Antibody binding to an ArsR family regulator

A lone tyrosine sits on a strand amid the many charged side chains of this site, which belongs to an ArsR family transcriptional regulator from Halococcus. The binder is an antibody Fv.

Target: MHPTSDGANERAPDDGCSADGSGFADAAKAVPEPVRRLIRGTHNDRGLGLLLTIDDRGGVPVRELLRDDLCESDLHGLCGELRAAGLLEPYEVAGERGYRTTETAHEALERLHAT

Starting design: VH: EVQLVQSGPELKKPGASVKVSCKASGYLNSRDLINWVRQAPGQGLEWMGWIRVGSGKTTYADDFKGRFVFSLDTSVSTAYLQISSLKAEDTAVYYCERRGGTFNWGQGTLVTVSS VL: DIQVTQSPSSLSASVGDRVTITCITSTDVKHWLNWYQQKPGKVPKLLISGASSLQPGVPSRFSGSGSGTDFTLTISSLQPEDVATYYCLQDKSYIATFGQGTKVEIK

Structure prediction before any mutation:
């Protein structure tokens, strides 16, 4: 590992406290990375529910997600957050704009169902 | 457009086994599901369950737990339904359905079980 | 498992008639209910997904409505080529359930 100003391997302060919490981050590696990504990327039941709904169907056009309980701006925001977390990706469904889960999200969801 | 082509009709005796194939004409995505549906002569459609392409994980409807086994060979984009210990009441047309945003049906495979 | 009750089990109507078929689910499936058409000797064909989303190439005389537990398929003006059995399918979660079907005939 080479040192840089990016701070990735910078030494913690000398007061006996890890400034970056790296010891606890190492402990989290007991959980597989796809599941850690899912945990970091979903913030509430709505985001998780949207992800599960899409995964359950292999992909869903936007017009089927814009039904009774989600307006277009809220859907855009949720999808944007999930995409930024690497959990959702654009997917064309019969010529229509849609979404599907990433392989990372799908693996994480499969592991949760296995428990 | 994904097309599903199923194996030809089968005539079997009670107690035998049968394996129905369902070959996709194109790429099967890891997030896709392959559903299986049964239709006995003169009867309605019965959902049997699914297999997830990427993980190979299966789910079976209650009436189809036991003698019915779904499997997949992704190297040839083919799903299989195996039925063991065949009974006369297993006589039916068996359909595969790919769910990957769009819904794509195979043409059906008639399995006839008679003495 | 979610129960799905479809009615009527059969009906006979004249060309031009308005035809209505209903499905009732035992629990709330939101809008996750599909309608299929199966003509004699043919594979099932998806007409409507998500309760009301008409599939490409399906004639506009077909429409779906409802949410929660009560769903309706409507044919606004029955045509001879609409002779078929119609099925609803709830697919809200990992376990799907077909209704028992409605056979539509021309008088």
């Amino acid at each position: 590992m080479h040192p840089t100003s990016d701070g990735a391997n910078e030494r913690a302060p000398d007061d006996g406290c890890s400034a970056d919490g790296s010891g606890f981050a190492d402990a989290a590696k007991a959980v597989p990375e796809p599941v850690r990504r899912l945990i970091r990327g979903t913030h509430n039941d709505r985001g998780l529910g949207l992800l599960l709904t899409i995964d359950d169907r292999g992909g869903v056009p936007v017009r089927e997600l814009l039904r009774d309980d989600l307006c277009e701006s809220d859907l855009h925001g949720l999808c944007g957050e999930l995409r930024a977390a690497g959990l959702l990706e654009p997917y064309e469904v019969a010529g229509e704009r849609g979404y599907r889960t990433t392989e990372t999200a799908h693996e994480a969801l499969e592991r949760l169902h296995a428990t | 457009e994904v097309q599903l082509v199923q194996s030809g009709p089968e005539l079997k005796k009670p107690g035998a086994s049968v394996k129905v194939s369902c070959k996709a004409s194109g790429y099967l995505n890891s997030r896709d599901l392959i559903n299986w549906v049964r239709q006995a002569p003169g009867q309605g459609l019965e959902w049997m369950g699914w297999i997830r392409v990427g993980s190979g994980k299966t789910t079976y409807a209650d009436d189809f737990k036991g003698r019915f086994v779904f499997s997949l060979d992704t190297s040839v984009s083919t799903a299989y339904l195996q039925i063991s210990s065949l009974k006369a009441e297993d006589t039916a047309v068996y359909y595969c359905e790919r769910r990957g945003g769009t819904f794509n049906w195979g043409q059906g495979t008639l399995v006839t079980v008679s003495s | 498992d979610i129960q799905v009750t479809q009615s009527p089990s059969s009906l006979s109507a004249s060309v031009g008639d308005r035809v209505t078929i209903t499905c009732i689910t035992s629990t709330d499936v939101k809008h996750w209910l599909n309608w299929y058409q199966q003509k004699p000797g043919k594979v099932p064909k998806l007409l409507i997904s998500g309760a009301s989303s008409l599939q490409p190439g399906v004639p506009s005389r077909f429409s779906g409505s409802g949410s929660g537990t009560d769903f309706t398929l409507t044919i606004s003006s029955l045509q001879p080529e609409d002779v078929a059995t119609y099925y609803c399918l709830q697919d809200k979660s990992y376990i799907a359930t077909f209704g028992q079907g409605t056979k539509v005939e021309i008088k």

HC and LC mark the binder's heavy and light chains, and numbering is sequential along each chain. Every structure and effect on binding here comes from computation, not experiment. Each mutant is built from and compared with the baseline, the best design so far.

1. Under HC R52M, the interface is predicted to become much weaker. In CDR-H2, HC R52 forms salt bridges with the target's helical residues D55 and E110, hydrogen-bonds to the D55 backbone and rests against target H106. Methionine keeps a long chain but has no charge, and the mutant cannot be placed reliably. This acidic patch probably needs a cation.

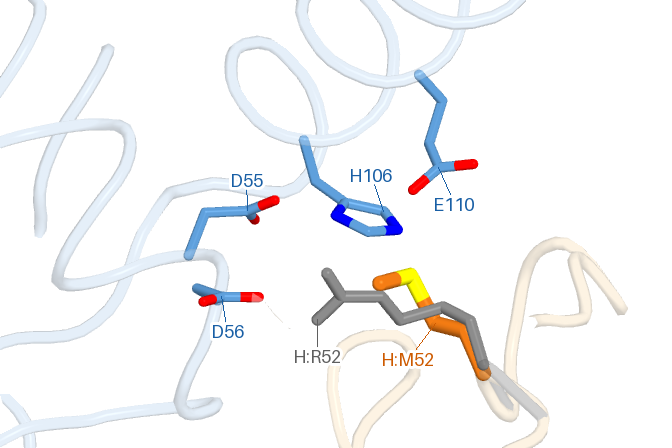
HC R52M is laid onto the baseline pose near target D55, D56, H106 and E110, with the old side chain gray, the new one orange and target residues blue. In every panel, a dashed line is a polar contact in that particular model; the text counts only contacts that most of the models share.

2. With LC S49K on the binder, predicted affinity decreases. This framework serine hydrogen-bonds to target E64. Lysine could in principle pair with that glutamate, so its length may be the problem, but the mutant's pose is too uncertain to tell.

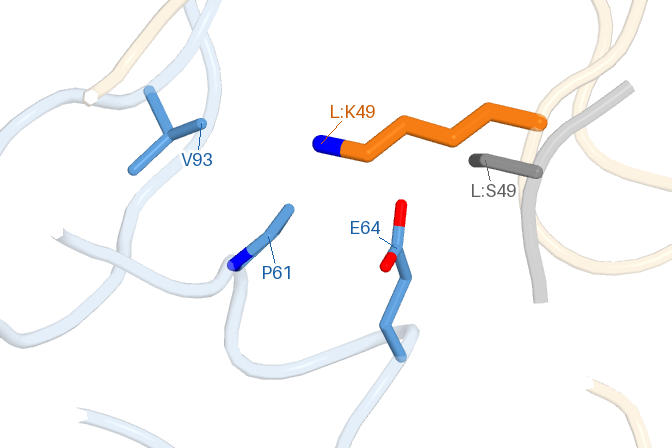
LC S49K is shown with target P61, E64 and V93.

3. The pair LC S53E/S93N is predicted to destabilize the complex greatly. LC S53 in CDR-L2 hydrogen-bonds to target R63 and R67, while LC S93 only grazes target D56. No dependable pose emerges. Glutamate might suit the arginines yet repel nearby target E64, and neither substitution can be blamed alone.

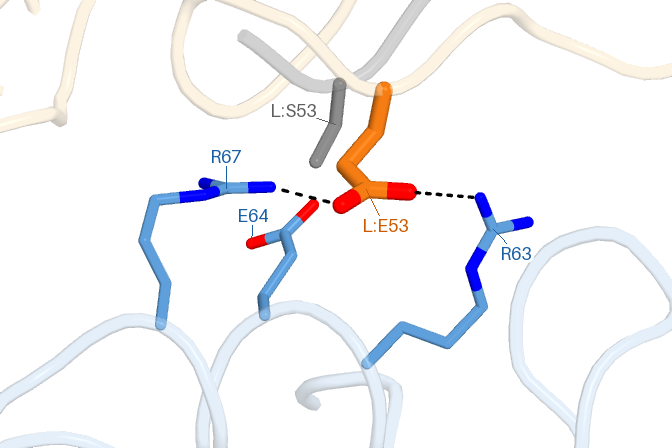
LC S53E is shown with target R63, E64 and R67.

4. The HC R52Y/G100Y mutant is expected to bind far less strongly than the baseline. It removes the charge facing target D55 and E110 and adds a ring in CDR-H3, where the HC G100 backbone hydrogen-bonds to Y91, the site's tyrosine. Its placement is unresolved. Lost charge would fit mutant 1, though the added bulk may also hurt.

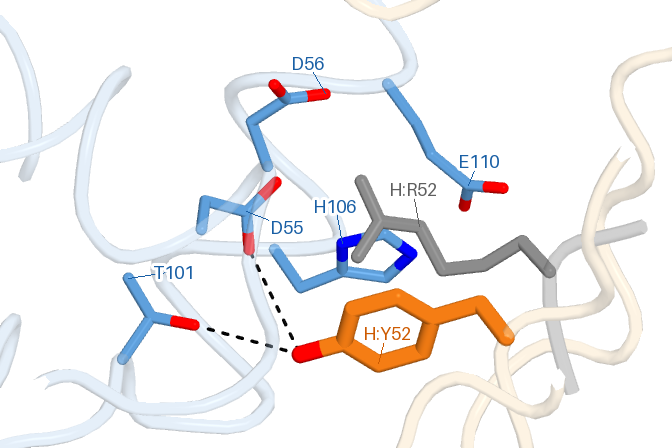
HC R52Y is shown with target D55, D56, H106 and E110.

5. Under HC G101Y, the modelled interface becomes much weaker. This CDR-H3 glycine makes a backbone-to-backbone hydrogen bond with target R57, and the mutant has no trustworthy pose. Such a close approach plausibly depends on glycine's small size or its freedom to bend the backbone.

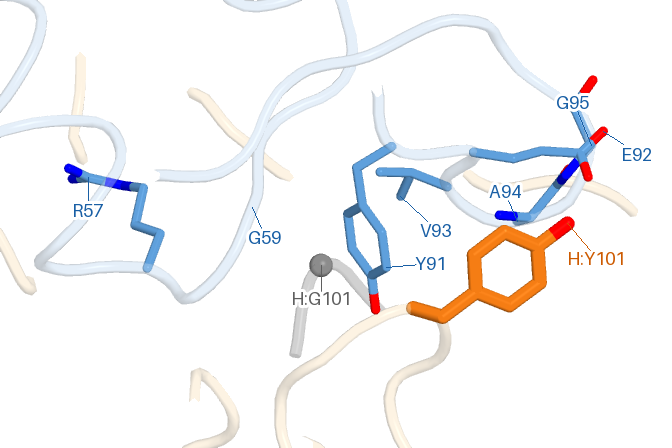
HC G101Y is laid onto the baseline pose near target R57, Y91 and A94.

6. With HC N29D, predicted affinity increases. In CDR-H1, the asparagine's hydrogen bond to target R100, a strand residue, becomes a salt bridge. Aspartate adds charge with almost no change of shape, which apparently outweighs its proximity to target E103. That glutamate loses a hydrogen bond from HC S30 and gains a salt bridge with HC R31. This mutant becomes the baseline.

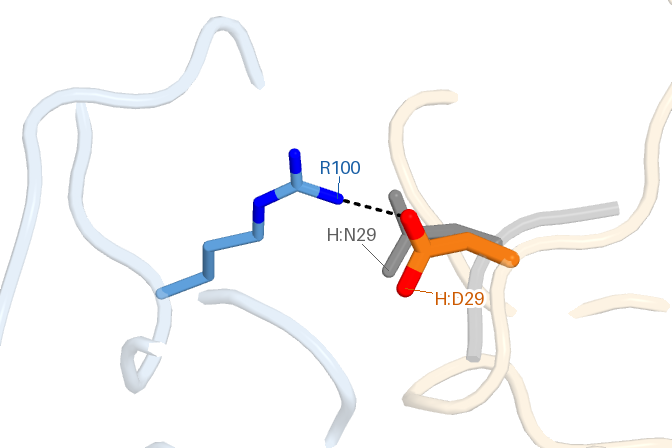
HC N29D is shown with target R100.

7. Combining HC D32G with LC W32I sharply destabilizes the computed complex. HC D32 only brushes target Y91, whereas LC W32 in CDR-L1 lies against target T53, R57 and V60. Isoleucine probably cannot cover the same surface as the broad indole ring, but glycine could also loosen CDR-H1. No reliable pose helps separate these effects.

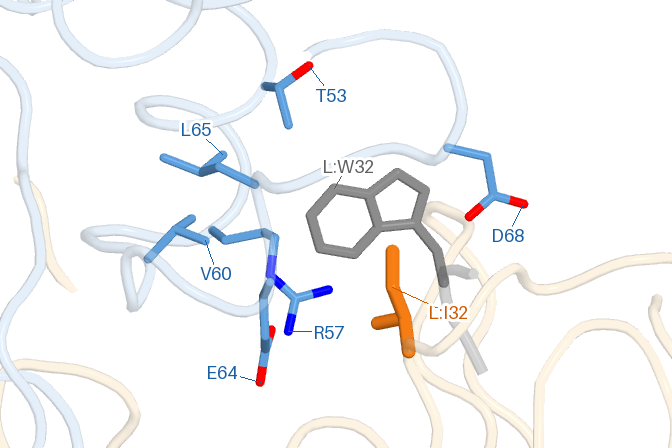
LC W32I is shown with target T53, R57 and V60.

8. The HC R31W/LC K92M mutant is predicted to bind far less strongly than the baseline. HC R31 forms salt bridges with target E89 and E103, hydrogen-bonds to the target T101 backbone and nestles among target R100, T102 and H106. LC K92 reaches target R57 through its own backbone, which methionine also has. Losing the arginine is thus the likelier cause, although it is not isolated and the new contacts are uncertain.

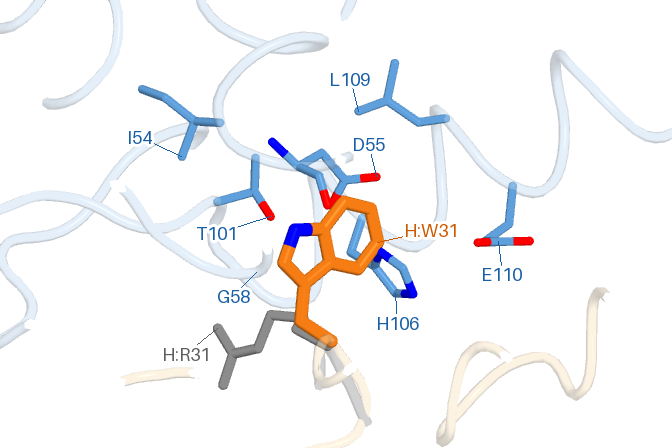
HC R31W is laid onto the baseline pose near target D55, T101, H106 and E110.

9. Under HC R52K/K57R, the interface is predicted to become stronger. HC K52 gives up the hydrogen bond to the target D55 backbone but forms salt bridges with target D56 as well as D55 and E110. HC K57 had little contact with target E110 and H113; arginine packs against both, pairing with the glutamate and hydrogen-bonding to the histidine. HC L33 now meets target D56, while HC R31 loses its bridge to target E103. Broader coverage of the acidic helices may explain the gain, and both substitutions enter the baseline together.

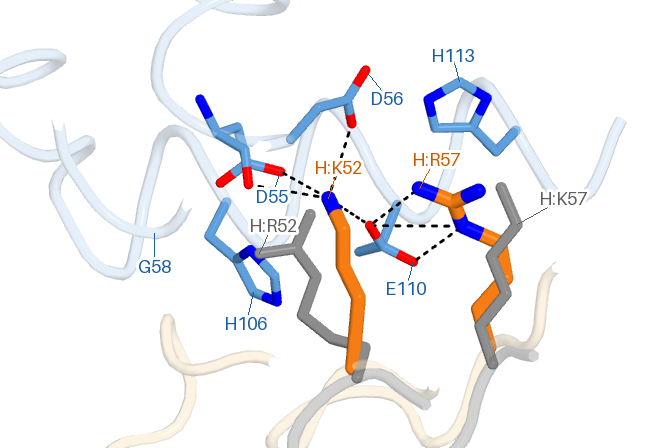
HC R52K/K57R is shown with target D55, D56, H106, E110 and H113.

10. With HC L33R/LC H31N, predicted affinity roughly matches the baseline. HC position 33 trades packing against target D56 and R57 for a hydrogen bond to the D56 backbone. LC N31 keeps the histidine's bond to the target E64 backbone but lets go of target R67 and D68. HC K52 loses its salt bridges, while HC R31 regains target E103 and HC F103 meets target V93. Gains and losses seem to cancel, and neither substitution is kept.

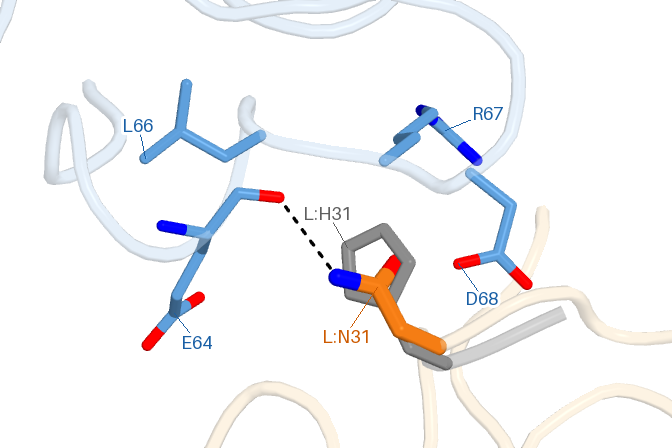
LC H31N is shown with target E64, R67 and D68.

11. HC D29K is predicted to destabilize the complex severely. The salt bridge with target R100 disappears, and lysine merely skims target Y91 and R100. Aspartate, asparagine and lysine together suggest a simple reading: opposite this arginine, a negative side chain helps and a positive one is repelled.

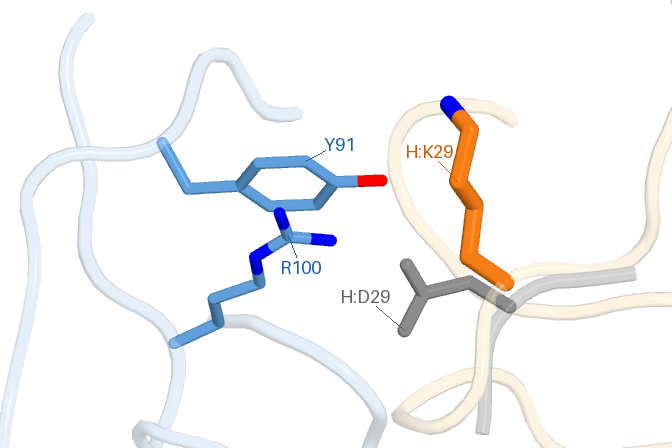
HC D29K is shown with target Y91 and R100.

12. The HC R57T/G101H mutant is expected to bind much less strongly than the baseline. Threonine scarcely reaches target E110, giving up the arginine's hold on that residue and on target H113. HC H101 retains the backbone bonds that glycine now makes to target Y91 and A94, packs against target Y91 and E92, and hydrogen-bonds to the E92 backbone. HC F103 also meets target V93. The added contacts may fail to repay the lost salt bridge, or may themselves bring strain.

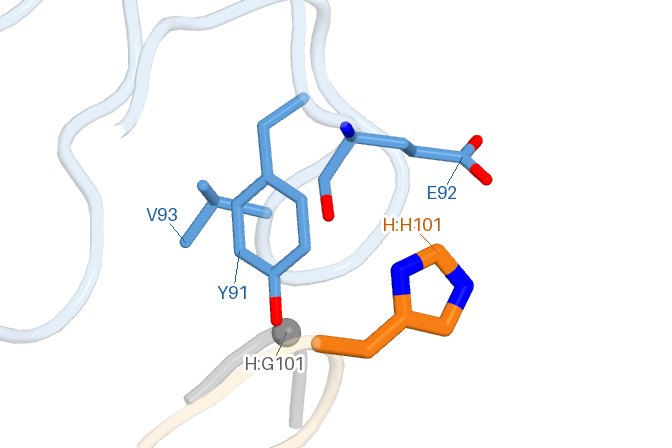
HC G101H is shown with target Y91, E92 and V93.

13. Under HC S30K, the modelled interface becomes neither clearly stronger nor weaker. Serine has only marginal contact with target E103 and H106. Lysine hydrogen-bonds to that histidine through its backbone but forms no salt bridge, so its charge appears to go unused. The baseline stays.

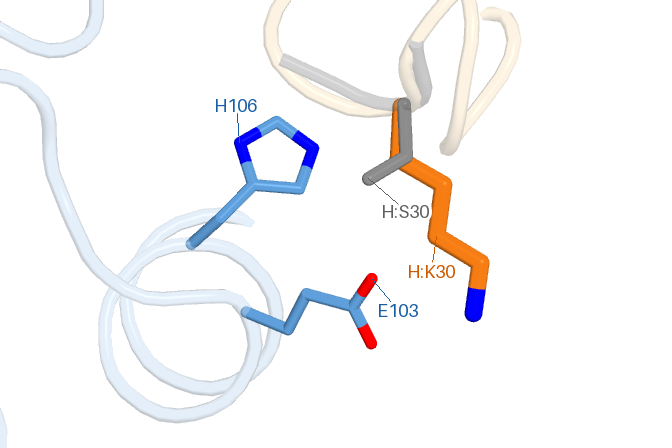
HC S30K is shown with target E103 and H106.

14. With LC H31Y/P56L, computed affinity stays about level. LC Y31 still leans on target R67 but loses the histidine's hydrogen bonds to target E64 and D68. Leucine makes less contact with target A94 than proline does. As in mutant 10, the polar contacts of LC H31 look at least partly dispensable. Neither substitution is carried forward.

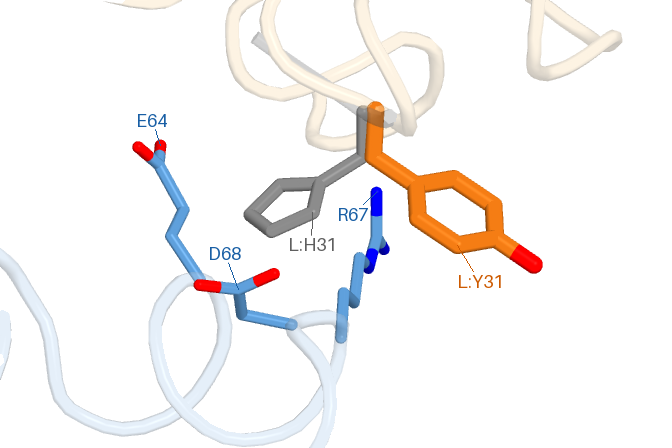
LC H31Y is shown with target E64, R67 and D68.

15. LC K30G/I95P is predicted to stabilize the complex. LC K30 only grazes target D68, and neither LC I95 nor the new residues contact the target consistently. Elsewhere, LC Y94 gains packing and a hydrogen bond at target D56, and LC S53 settles against target E64. Backbone bonds from LC G50 to target R67 and LC K92 to target R57 are lost. Direct contacts do not explain the gain, though glycine and proline may reshape their loops. Both join the baseline.

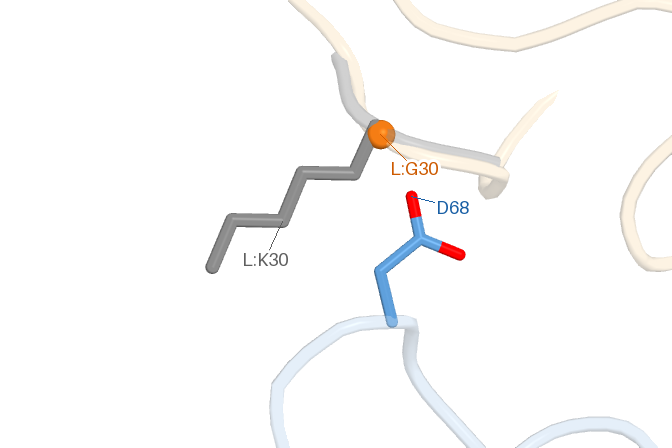
LC K30G is shown with target D68.

16. The HC R57V/G101L mutant is predicted to bind far less strongly than the baseline. Valine hardly reaches target E110 and loses target H113. Leucine packs against target Y91, V93 and R100 but forfeits glycine's backbone bonds. Salt bridges appear from HC D32 to target R100 and LC D91 to target R57, while HC R99 nears the like charge of target R57 and HC R31 leaves target T102. As in mutant 12, either substitution could be responsible.

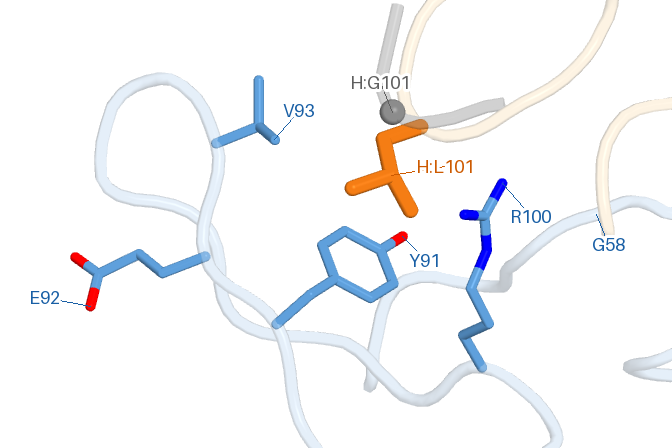
HC G101L is shown with target Y91, V93 and R100.

The best design overall is mutant 15, carrying HC N29D/R52K/K57R and LC K30G/I95P. It is predicted to bind far more strongly than the start, with a confidently modelled interface.

Final design: VH: EVQLVQSGPELKKPGASVKVSCKASGYLDSRDLINWVRQAPGQGLEWMGWIKVGSGRTTYADDFKGRFVFSLDTSVSTAYLQISSLKAEDTAVYYCERRGGTFNWGQGTLVTVSS VL: DIQVTQSPSSLSASVGDRVTITCITSTDVGHWLNWYQQKPGKVPKLLISGASSLQPGVPSRFSGSGSGTDFTLTISSLQPEDVATYYCLQDKSYPATFGQGTKVEIK

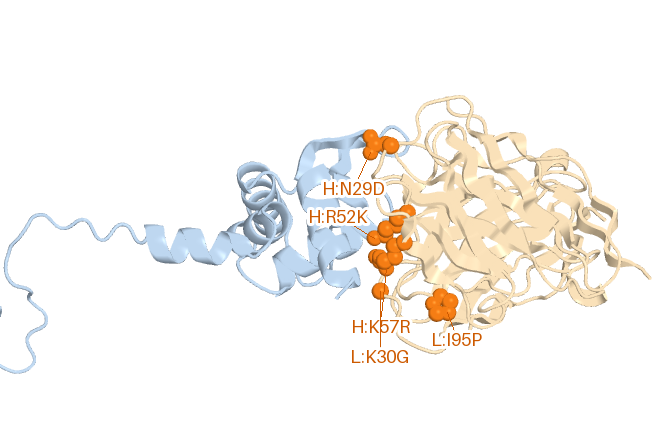
The final complex has the target in pale blue and the binder in pale orange, with side chains that differ from the start as orange spheres.

The predictions favor a binder that matches this target's charges patch by patch. Aspartate suits HC 29 opposite target R100, and arginine suits HC 31 beside target E89. Long cations in CDR-H2, best as HC K52 with HC R57, cover target D55, D56 and E110.

They also favor glycine at HC 101, whose backbone meets target Y91 and A94, small serines at LC 49 and 53 near target E64, and tryptophan at LC 32 over target T53, R57 and V60. LC G30 and P95 help as a pair. The preferences at HC 31, HC 57, LC 32 and LC 53 likewise rest on paired substitutions and are less certain.

HC 30 and LC 31 appear tolerant. The changes to avoid are removing the CDR-H2 positive charges, placing lysine at HC 29 or LC 49, and adding bulk at HC 101, even when it creates new contacts.